We start with a nanobody designed against an NADPH-dependent FMN reductase-like domain-containing protein from Bacteroidota.

Here is the target: MSEILIINGSARLNGDTQKYISRLMEGLDYQQINLLEHYFLPYHYDNRYPPEDQFEGFAKEMLYHKHIVFATPVYWYAMSGRMKNFFDRLTDWVTTKKEVGRNLKGKTVQLIAVGTDGDLPDGFITPFMRTATYLEMDFKRYQYFNSGNLITEDELTEIRKSFFSFMQD

And here is the starting design: EVQLVESGGGVVQPGGSLRLSCAASGSIPRIDVMAWYRQAPGKQRELVALIYRKGTIWSADSVKGRFTISRVNAKDTVYLQMNSLRPEDTALYYCYMLIAERYYFIGYWGQGTLVTVSS

Here is the predicted structure of the unmutated complex.
């Protein structure tokens, strides 16, 4: 069983975000959730969702894995809408499903962001850091990929080494 | 190897002021985010404030108007000016920095500096 869970918020299964995940994770054992493949509603204050809502199913995957990787394209200077919807729904895990939120303690978090600009806008990382802090998870690292820039094999090797160094427990 | 060294903690009376500093040592190419966390005994660690390289700031509501984060990029140093201190500000304060490696940014933690606010 892999110890790595990637939560992918891309609007496309075969876009730049997925291409970068595939290159980074080549030859590694991991599990991936593509949020676009799952039906889940935005957060409701009454916590009522139709039976086909799939958000509760993500709890099992989050709890099983030691290392959580959020992967998102940069849409309008922020995480994708699907990733934001996922984050809004984390409310369930600190209200009606508190045992899930409590059992995230000590897991690591990495962020992968993919965009076309030279760097991430200021403020992009803050929601991930604050959410990790609130859930007592360890925000270890982030990586920004400019989809217009080629990455050499030597560069990829160094990136993988760093990515792995936070996952060797 | 990068090391973060905090200083400036101590004992102070309510209403007093302290200035924390934290410097990164080693081969430091660039630091994206510098931050201060705190953890009171028996409490969950909380993010107090952060500052991006270009100066964008976020701070917790509990410290807005009293604490000011700043950074000096040429010295790889972050500061936390803490004014109007209250007993609930008593905590171990940690420096945190997201430091550029060649292709990515890695978080580093300091060892912490103790702030005690008591009459």
């Amino acid at each position: 069983m892999s110890e790595i869970l990637i939560i992918n918020g891309s609007a496309r299964l075969n876009g730049d975000t997925q291409k970068y995940i595939s290159r980074l994770m080549e030859g590694l054992d991991y599990q991936q959730i593509n949020l676009l493949e799952h039906y889940f509603l935005p957060y409701h204050y009454d916590n009522r969702y139709p039976p086909e809502d799939q958000f509760e199913g993500f709890a099992k995957e989050m709890l099983y894995h030691k290392h959580i990787v959020f992967a998102t394209p940069v849409y309008w200077y922020a995480m994708s809408g699907r990733m934001k919807n996922f984050f809004d729904r984390l409310t369930d895990w600190v209200t009606t499903k508190k045992e899930v939120g409590r059992n995230l303690k000590g897991k690591t978090v990495q962020l992968i962001a993919v965009g076309t600009d030279g760097d991430l806008p200021d403020g992009f990382i803050t929601p991930f850091m604050r959410t990790a802090t609130y859930l007592e998870m360890d925000f270890k690292r982030y990586q920004y990929f400019n989809s217009g820039n080629l990455i050499t094999e030597d560069e990829l090797t160094e990136i993988r080494k760093s990515f792995f160094s936070f996952m060797q427990d | 190897e990068v090391q973060l060294v905090e200083s400036g903690g101590g004992v102070v009376q309510p209403g007093g002021s302290l200035r924390l500093s934290c410097a990164a040592s080693g081969s430091i190419p660039r630091i994206d985010v510098m931050a201060w966390y705190r953890q009171a005994p028996g409490k969950q660690r909380e993010l107090v404030a952060l500052i991006y390289r270009k100066g964008t700031i976020w701070s917790a509501d509990s410290v807005k108007g009293r604490f000011t984060i700043s950074r000096v990029n040429a010295k790889d140093t972050v500061y936390l000016q803490m004014n109007s201190l209250r007993p609930e500000d008593t905590a171990l304060y940690y420096c945190y920095m997201l430091i550029a490696e060649r292709y990515y940014f890695i978080g580093y933690w300091g060892q912490g500096t103790l702030v005690t606010v008591s009459s």

Every structure and outcome we discuss is computed, and none is measured. Residues are numbered sequentially along each chain, without an antibody scheme.

The nanobody's CDR3 runs along a target strand, making backbone hydrogen bonds with Lys140, Tyr142 and Gln143, and reaches the helix bearing Glu155 and Ile159. CDR2 meets the target's Asp122 loop and, together with framework residues, covers the helix bearing Thr126, Met129 and Thr133. Each design is built from and compared with the best so far, which we call the reference.

## Design 1: position 105

We begin in CDR3 with phenylalanine 105 to methionine, which is predicted to bind worse. Both residues pair their backbone with target Tyr142 and rest against it, so the contacts leave the difference unexplained. We keep phenylalanine.

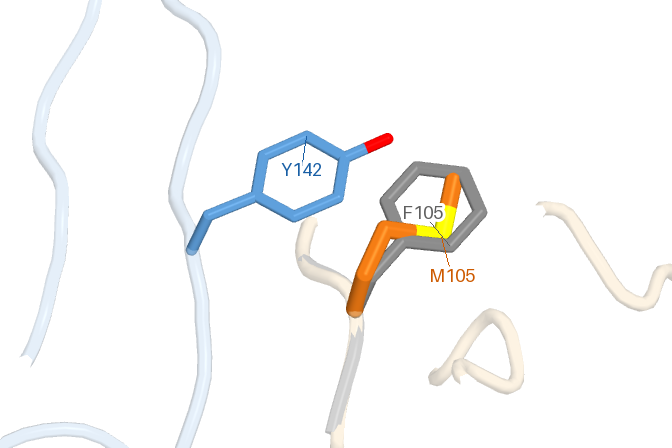
Phenylalanine 105 to methionine, with the old side chain gray, the new one orange and target Tyr142 blue. Only one of the repeated predictions is pictured each time, with dashes for its possible hydrogen bonds; the text counts only contacts that most of the models share.

## Design 2: position 50

Changing leucine 50 to arginine in CDR2 is expected to reduce affinity sharply. Leucine lies against target Met129, while the variant cannot be placed reliably. A long, charged side chain probably suits this greasy spot poorly, and leucine stays.

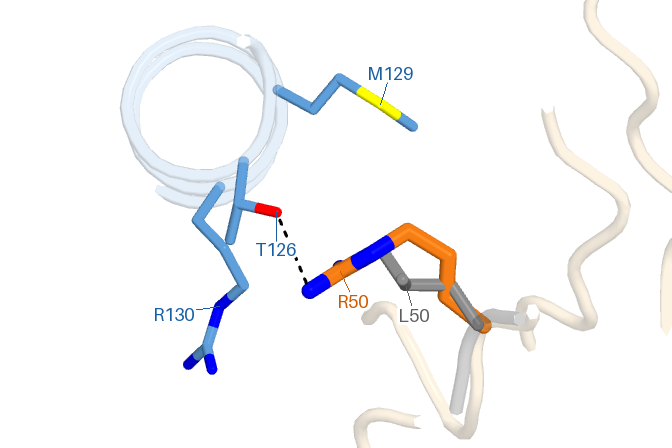
Leucine 50 to arginine, beside target Thr126, Met129 and Arg130.

## Design 3: position 105

Now take phenylalanine 105 to serine. This replacement is predicted to improve binding. Serine keeps the backbone pairing and packing with target Tyr142, and its small polar side chain adds a hydrogen bond to that residue. Nearby, binder Tyr103 gains a hydrogen bond to target Glu155. These bonds may explain the gain in this setting, and the design becomes the reference.

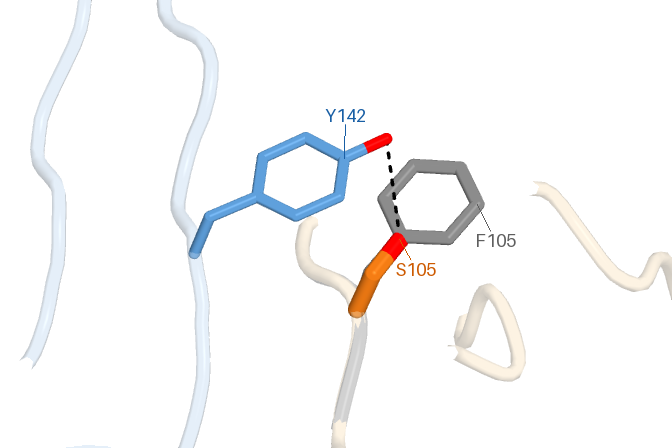
Phenylalanine 105 to serine, next to target Tyr142.

## Design 4: positions 55 and 56

In CDR2, glycine 55 to lysine with threonine 56 to glutamate scores far below the reference. Gly55 only grazes target Asp122, but Thr56 sits against it and hydrogen bonds to it. The variant has no dependable pose. Glutamate might repel the aspartate, or the loop might need glycine's flexibility. Neither replacement is kept.

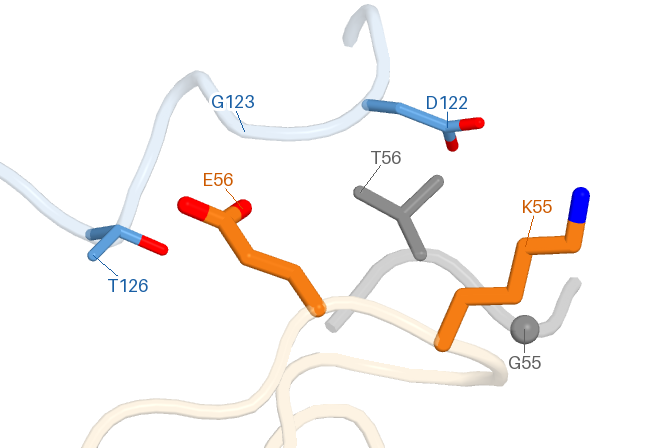
Glycine 55 to lysine and threonine 56 to glutamate, near target Asp122, Gly123 and Thr126.

## Design 5: positions 98 and 105

Back in CDR3, leucine 98 to isoleucine with serine 105 to phenylalanine is predicted to impair binding. Leucine touches target Phe139 and Tyr142, whereas isoleucine, branching nearer the backbone, reaches only Tyr142. The hydrogen bonds that arrived with serine disappear, and binder Phe105's neighbour Tyr104 loses contact with target Gln143. Either replacement could contribute, and the reference stands.

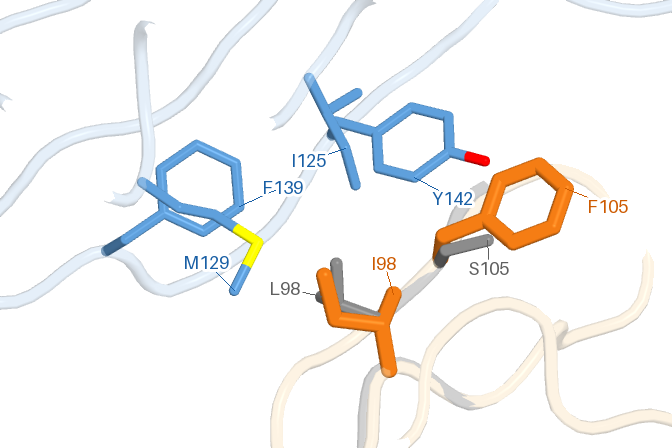
Leucine 98 to isoleucine and serine 105 to phenylalanine, with target Ile125, Met129, Phe139 and Tyr142.

## Design 6: positions 56 and 105

Next come threonine 56 to serine and serine 105 to tyrosine, together predicted to be very damaging. Ser56 retains a hydroxyl and the contacts with target Asp122. Tyr105 keeps the backbone pairing with target Tyr142 but lacks serine's extra hydrogen bond, and binder Tyr103 loses its bond to target Glu155. These losses may explain only part of so large a drop. We discard the pair.

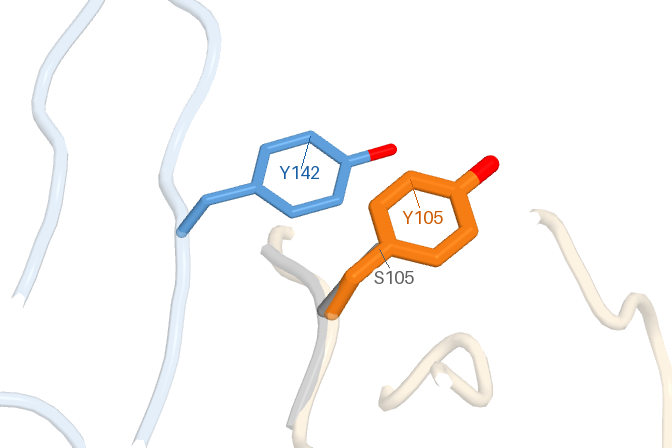
Serine 105 to tyrosine, beside target Tyr142.

## Design 7: position 96

With tyrosine 96 to leucine in CDR3, the nanobody is predicted to bind much worse. Tyrosine lays its ring against target Met129 and hydrogen bonds to the backbone of target Phe139. Leucine has no hydroxyl and hardly reaches Met129, which likely accounts for the result. A new salt bridge from binder Arg45 to target Asp138 apparently cannot compensate, so tyrosine stays.

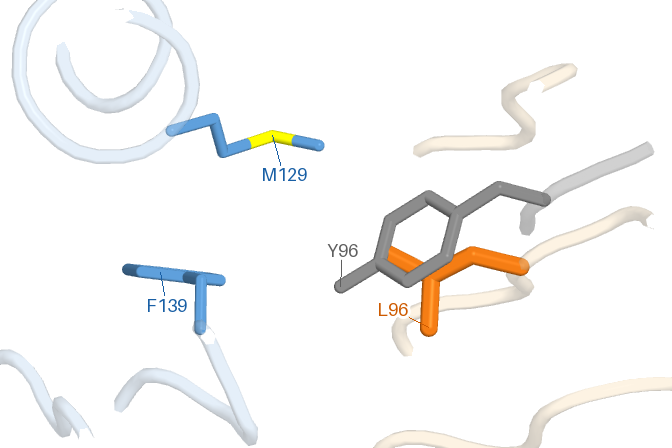
Tyrosine 96 to leucine, with target Met129 and Phe139.

## Design 8: positions 55 and 103

Here we combine glycine 55 to proline with tyrosine 103 to lysine, and the design scores below the reference. Lys103 still contacts target Gln143 and Ile159, and it exchanges tyrosine's hydrogen bond to target Glu155 for a salt bridge. Pro55 has no consistent contact with the target. Proline may strain CDR2, or the aromatic ring may be missed. Neither goes forward.

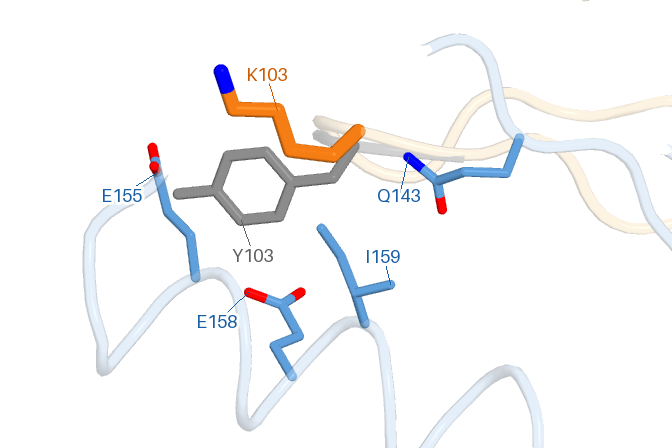
Tyrosine 103 to lysine, among target Gln143, Glu155, Glu158 and Ile159.

## Design 9: positions 98 and 104

Within CDR3, leucine 98 to tyrosine plus tyrosine 104 to phenylalanine is expected to enhance affinity. Tyr98 preserves the packing against target Phe139 and Tyr142, extends to Met129 and hydrogen bonds to the Phe139 backbone. Phe104 keeps the same target partners without a hydroxyl: Arg141, Gln143, Ile159 and Ser162.

Binder Tyr96 gives up its contact with target Met129, while binder Leu47, Leu50 and Tyr52 gain packing along that helix. Tyr98 is a plausible contributor, although neither replacement is tested alone. Both enter the reference.

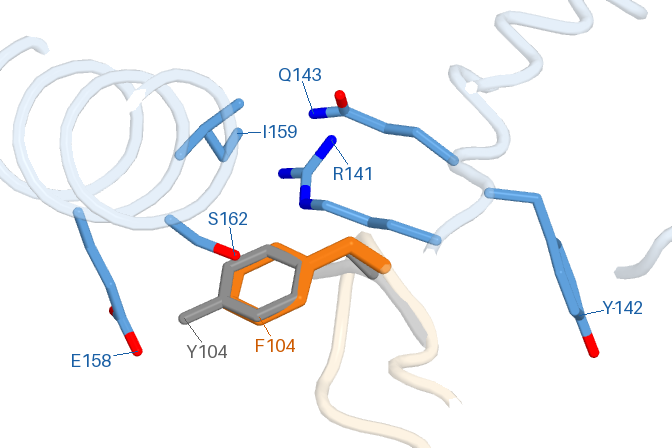
Tyrosine 104 to phenylalanine, with target residues including Arg141, Gln143, Ile159 and Ser162.

## Design 10: positions 52 and 106

Tyrosine 52 to leucine in CDR2, with isoleucine 106 to valine in CDR3, is predicted to impair binding severely. Tyr52 nestles where the target's loop meets its helix, hydrogen bonding to the backbones of Gly123, Ile125 and Thr126 and to the Thr126 side chain. Leucine merely touches target Asp122. Val106 keeps contact with target Phe166 and adds Arg141, so the lost tyrosine network is the likelier cause. The reference holds.

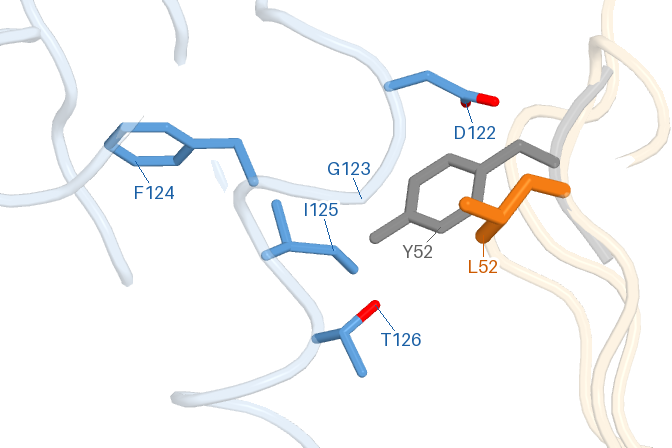
Tyrosine 52 to leucine, beside target Asp122 through Thr126.

## Design 11: positions 52 and 103

Pairing tyrosine 52 to leucine with tyrosine 103 to asparagine gives a design that scores far below the reference. No trustworthy pose emerges. Presumably the Tyr52 network is lost, and the shorter asparagine may not reproduce Tyr103's packing against target Ile151, Glu155 and Ile159. We keep both tyrosines.

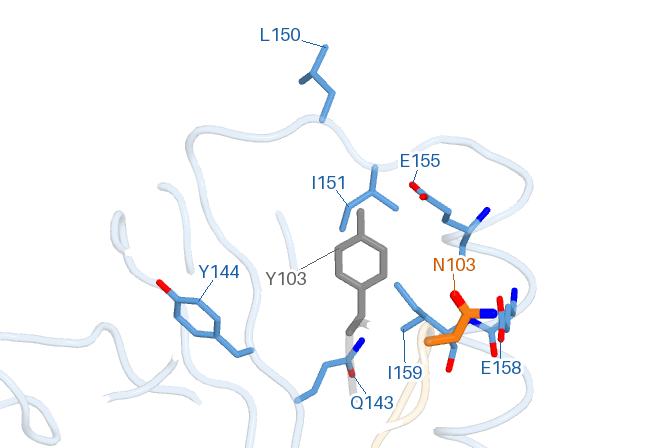
Tyrosine 103 to asparagine, overlaid on the earlier design's pose near target Tyr144, Ile151, Glu155 and Ile159.

## Design 12: positions 102 and 105

In CDR3, arginine 102 to lysine with serine 105 to methionine is predicted to be advantageous. The positive charge at 102 remains, but its salt bridge moves along the target helix from Glu155 to Glu158. Met105 keeps the backbone pairing and packing with target Tyr142, while binder Ile106 loses contact with target Phe166.

Recall that methionine scores below phenylalanine in the starting design. Here it replaces a serine that already lacks its extra hydrogen bond in the current reference, so there may be little to lose. We cannot divide the credit, and the pair becomes part of the reference.

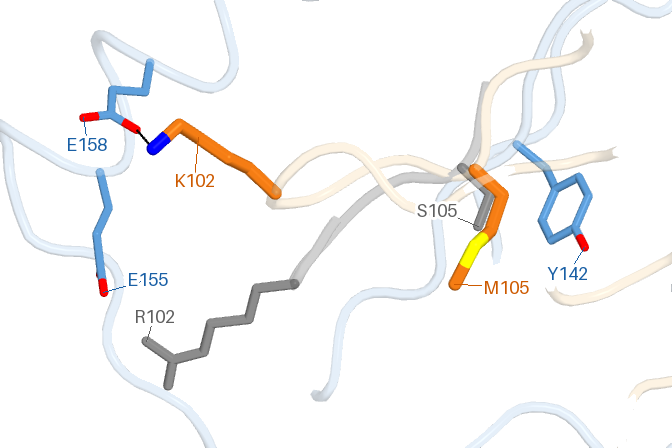
Arginine 102 to lysine and serine 105 to methionine, with target Tyr142, Glu155 and Glu158.

## Design 13: position 107

Changing glycine 107 to glutamate in CDR3 is expected to reduce affinity greatly. Glycine pairs its backbone with target Lys140, and the variant's placement is uncertain. There may be no room for a side chain so close to the strand, or target Asp138 may repel the charge. Glycine stays.

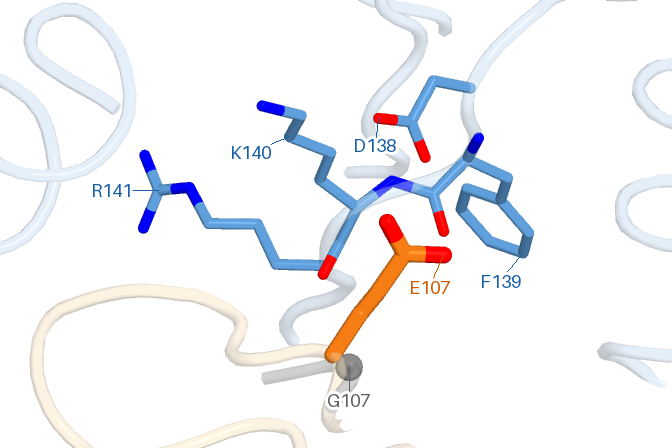
Glycine 107 to glutamate, overlaid on the earlier design's pose beside target Asp138 through Arg141.

## Design 14: positions 52 and 98

With tyrosine 52 to lysine and tyrosine 98 to phenylalanine, the design is predicted to bind far worse. Lacking a reliable pose, we reason from the old contacts. Flexible lysine is unlikely to reproduce the network around target Gly123 and Thr126, and phenylalanine has no hydroxyl to offer the target's Phe139 backbone. Both replacements are dropped.

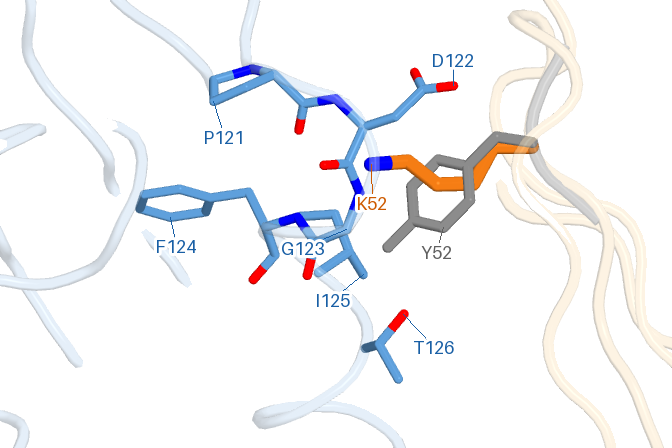
Tyrosine 52 to lysine, overlaid on the earlier design's pose near target Pro121 through Thr126.

## Design 15: position 105

Methionine 105 to tyrosine is predicted to be tolerated, scoring about level with the reference. Backbone pairing and packing with target Tyr142 persist, and a salt bridge appears between binder Arg30 and target Asp119 without evident benefit. The reference keeps methionine.

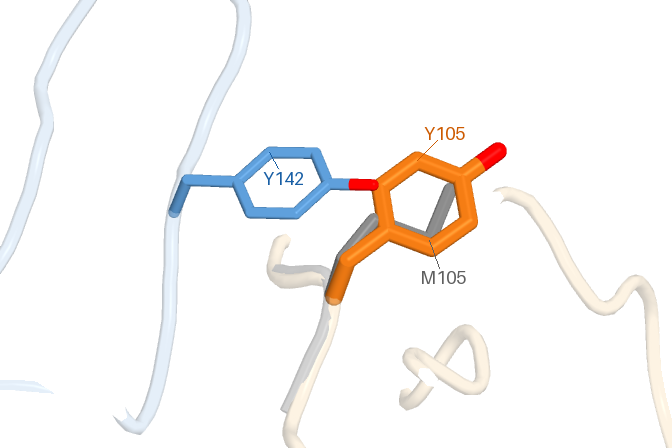
Methionine 105 to tyrosine, next to target Tyr142.

## What this target wants

The best overall is design 12, which scores far above the start and has a confidently predicted interface. It carries leucine 98 to tyrosine, arginine 102 to lysine, tyrosine 104 to phenylalanine and phenylalanine 105 to methionine.

Here is its sequence: EVQLVESGGGVVQPGGSLRLSCAASGSIPRIDVMAWYRQAPGKQRELVALIYRKGTIWSADSVKGRFTISRVNAKDTVYLQMNSLRPEDTALYYCYMYIAEKYFMIGYWGQGTLVTVSS

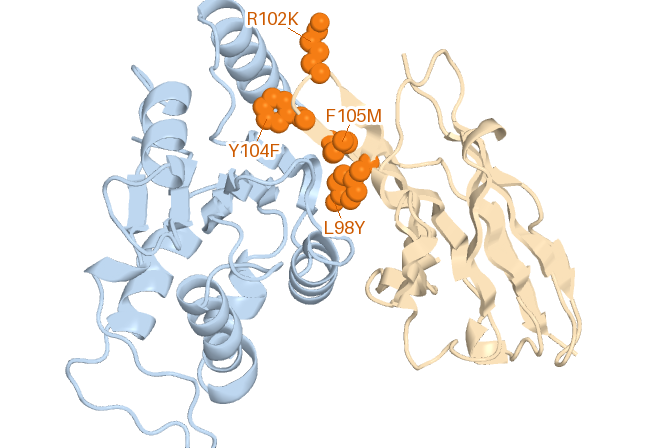
The whole final complex, with the target pale blue, the binder pale orange and side chains that differ from the start as orange spheres.

The predictions favor tyrosines at binder positions 52, 96 and 98, where their hydroxyls can reach the target's backbone. They favor hydrophobic Leu50 against target Met129, Thr56 beside target Asp122, and aromatic rings at 103 and 104 against the target's Ile159 helix, with Lys102 meeting that helix's acidic side. Several of these preferences rest on paired replacements.

Binder positions 105 and 107 hold the target strand through their backbones. The preferred side chain at 105 appears to depend on its surroundings, while 107 is best left as glycine. The predictions argue against introducing charge at 50, 52, 55, 56 or 107 in the forms tried here, and against trading a tyrosine that hydrogen bonds to the target's backbone for a side chain that can only pack.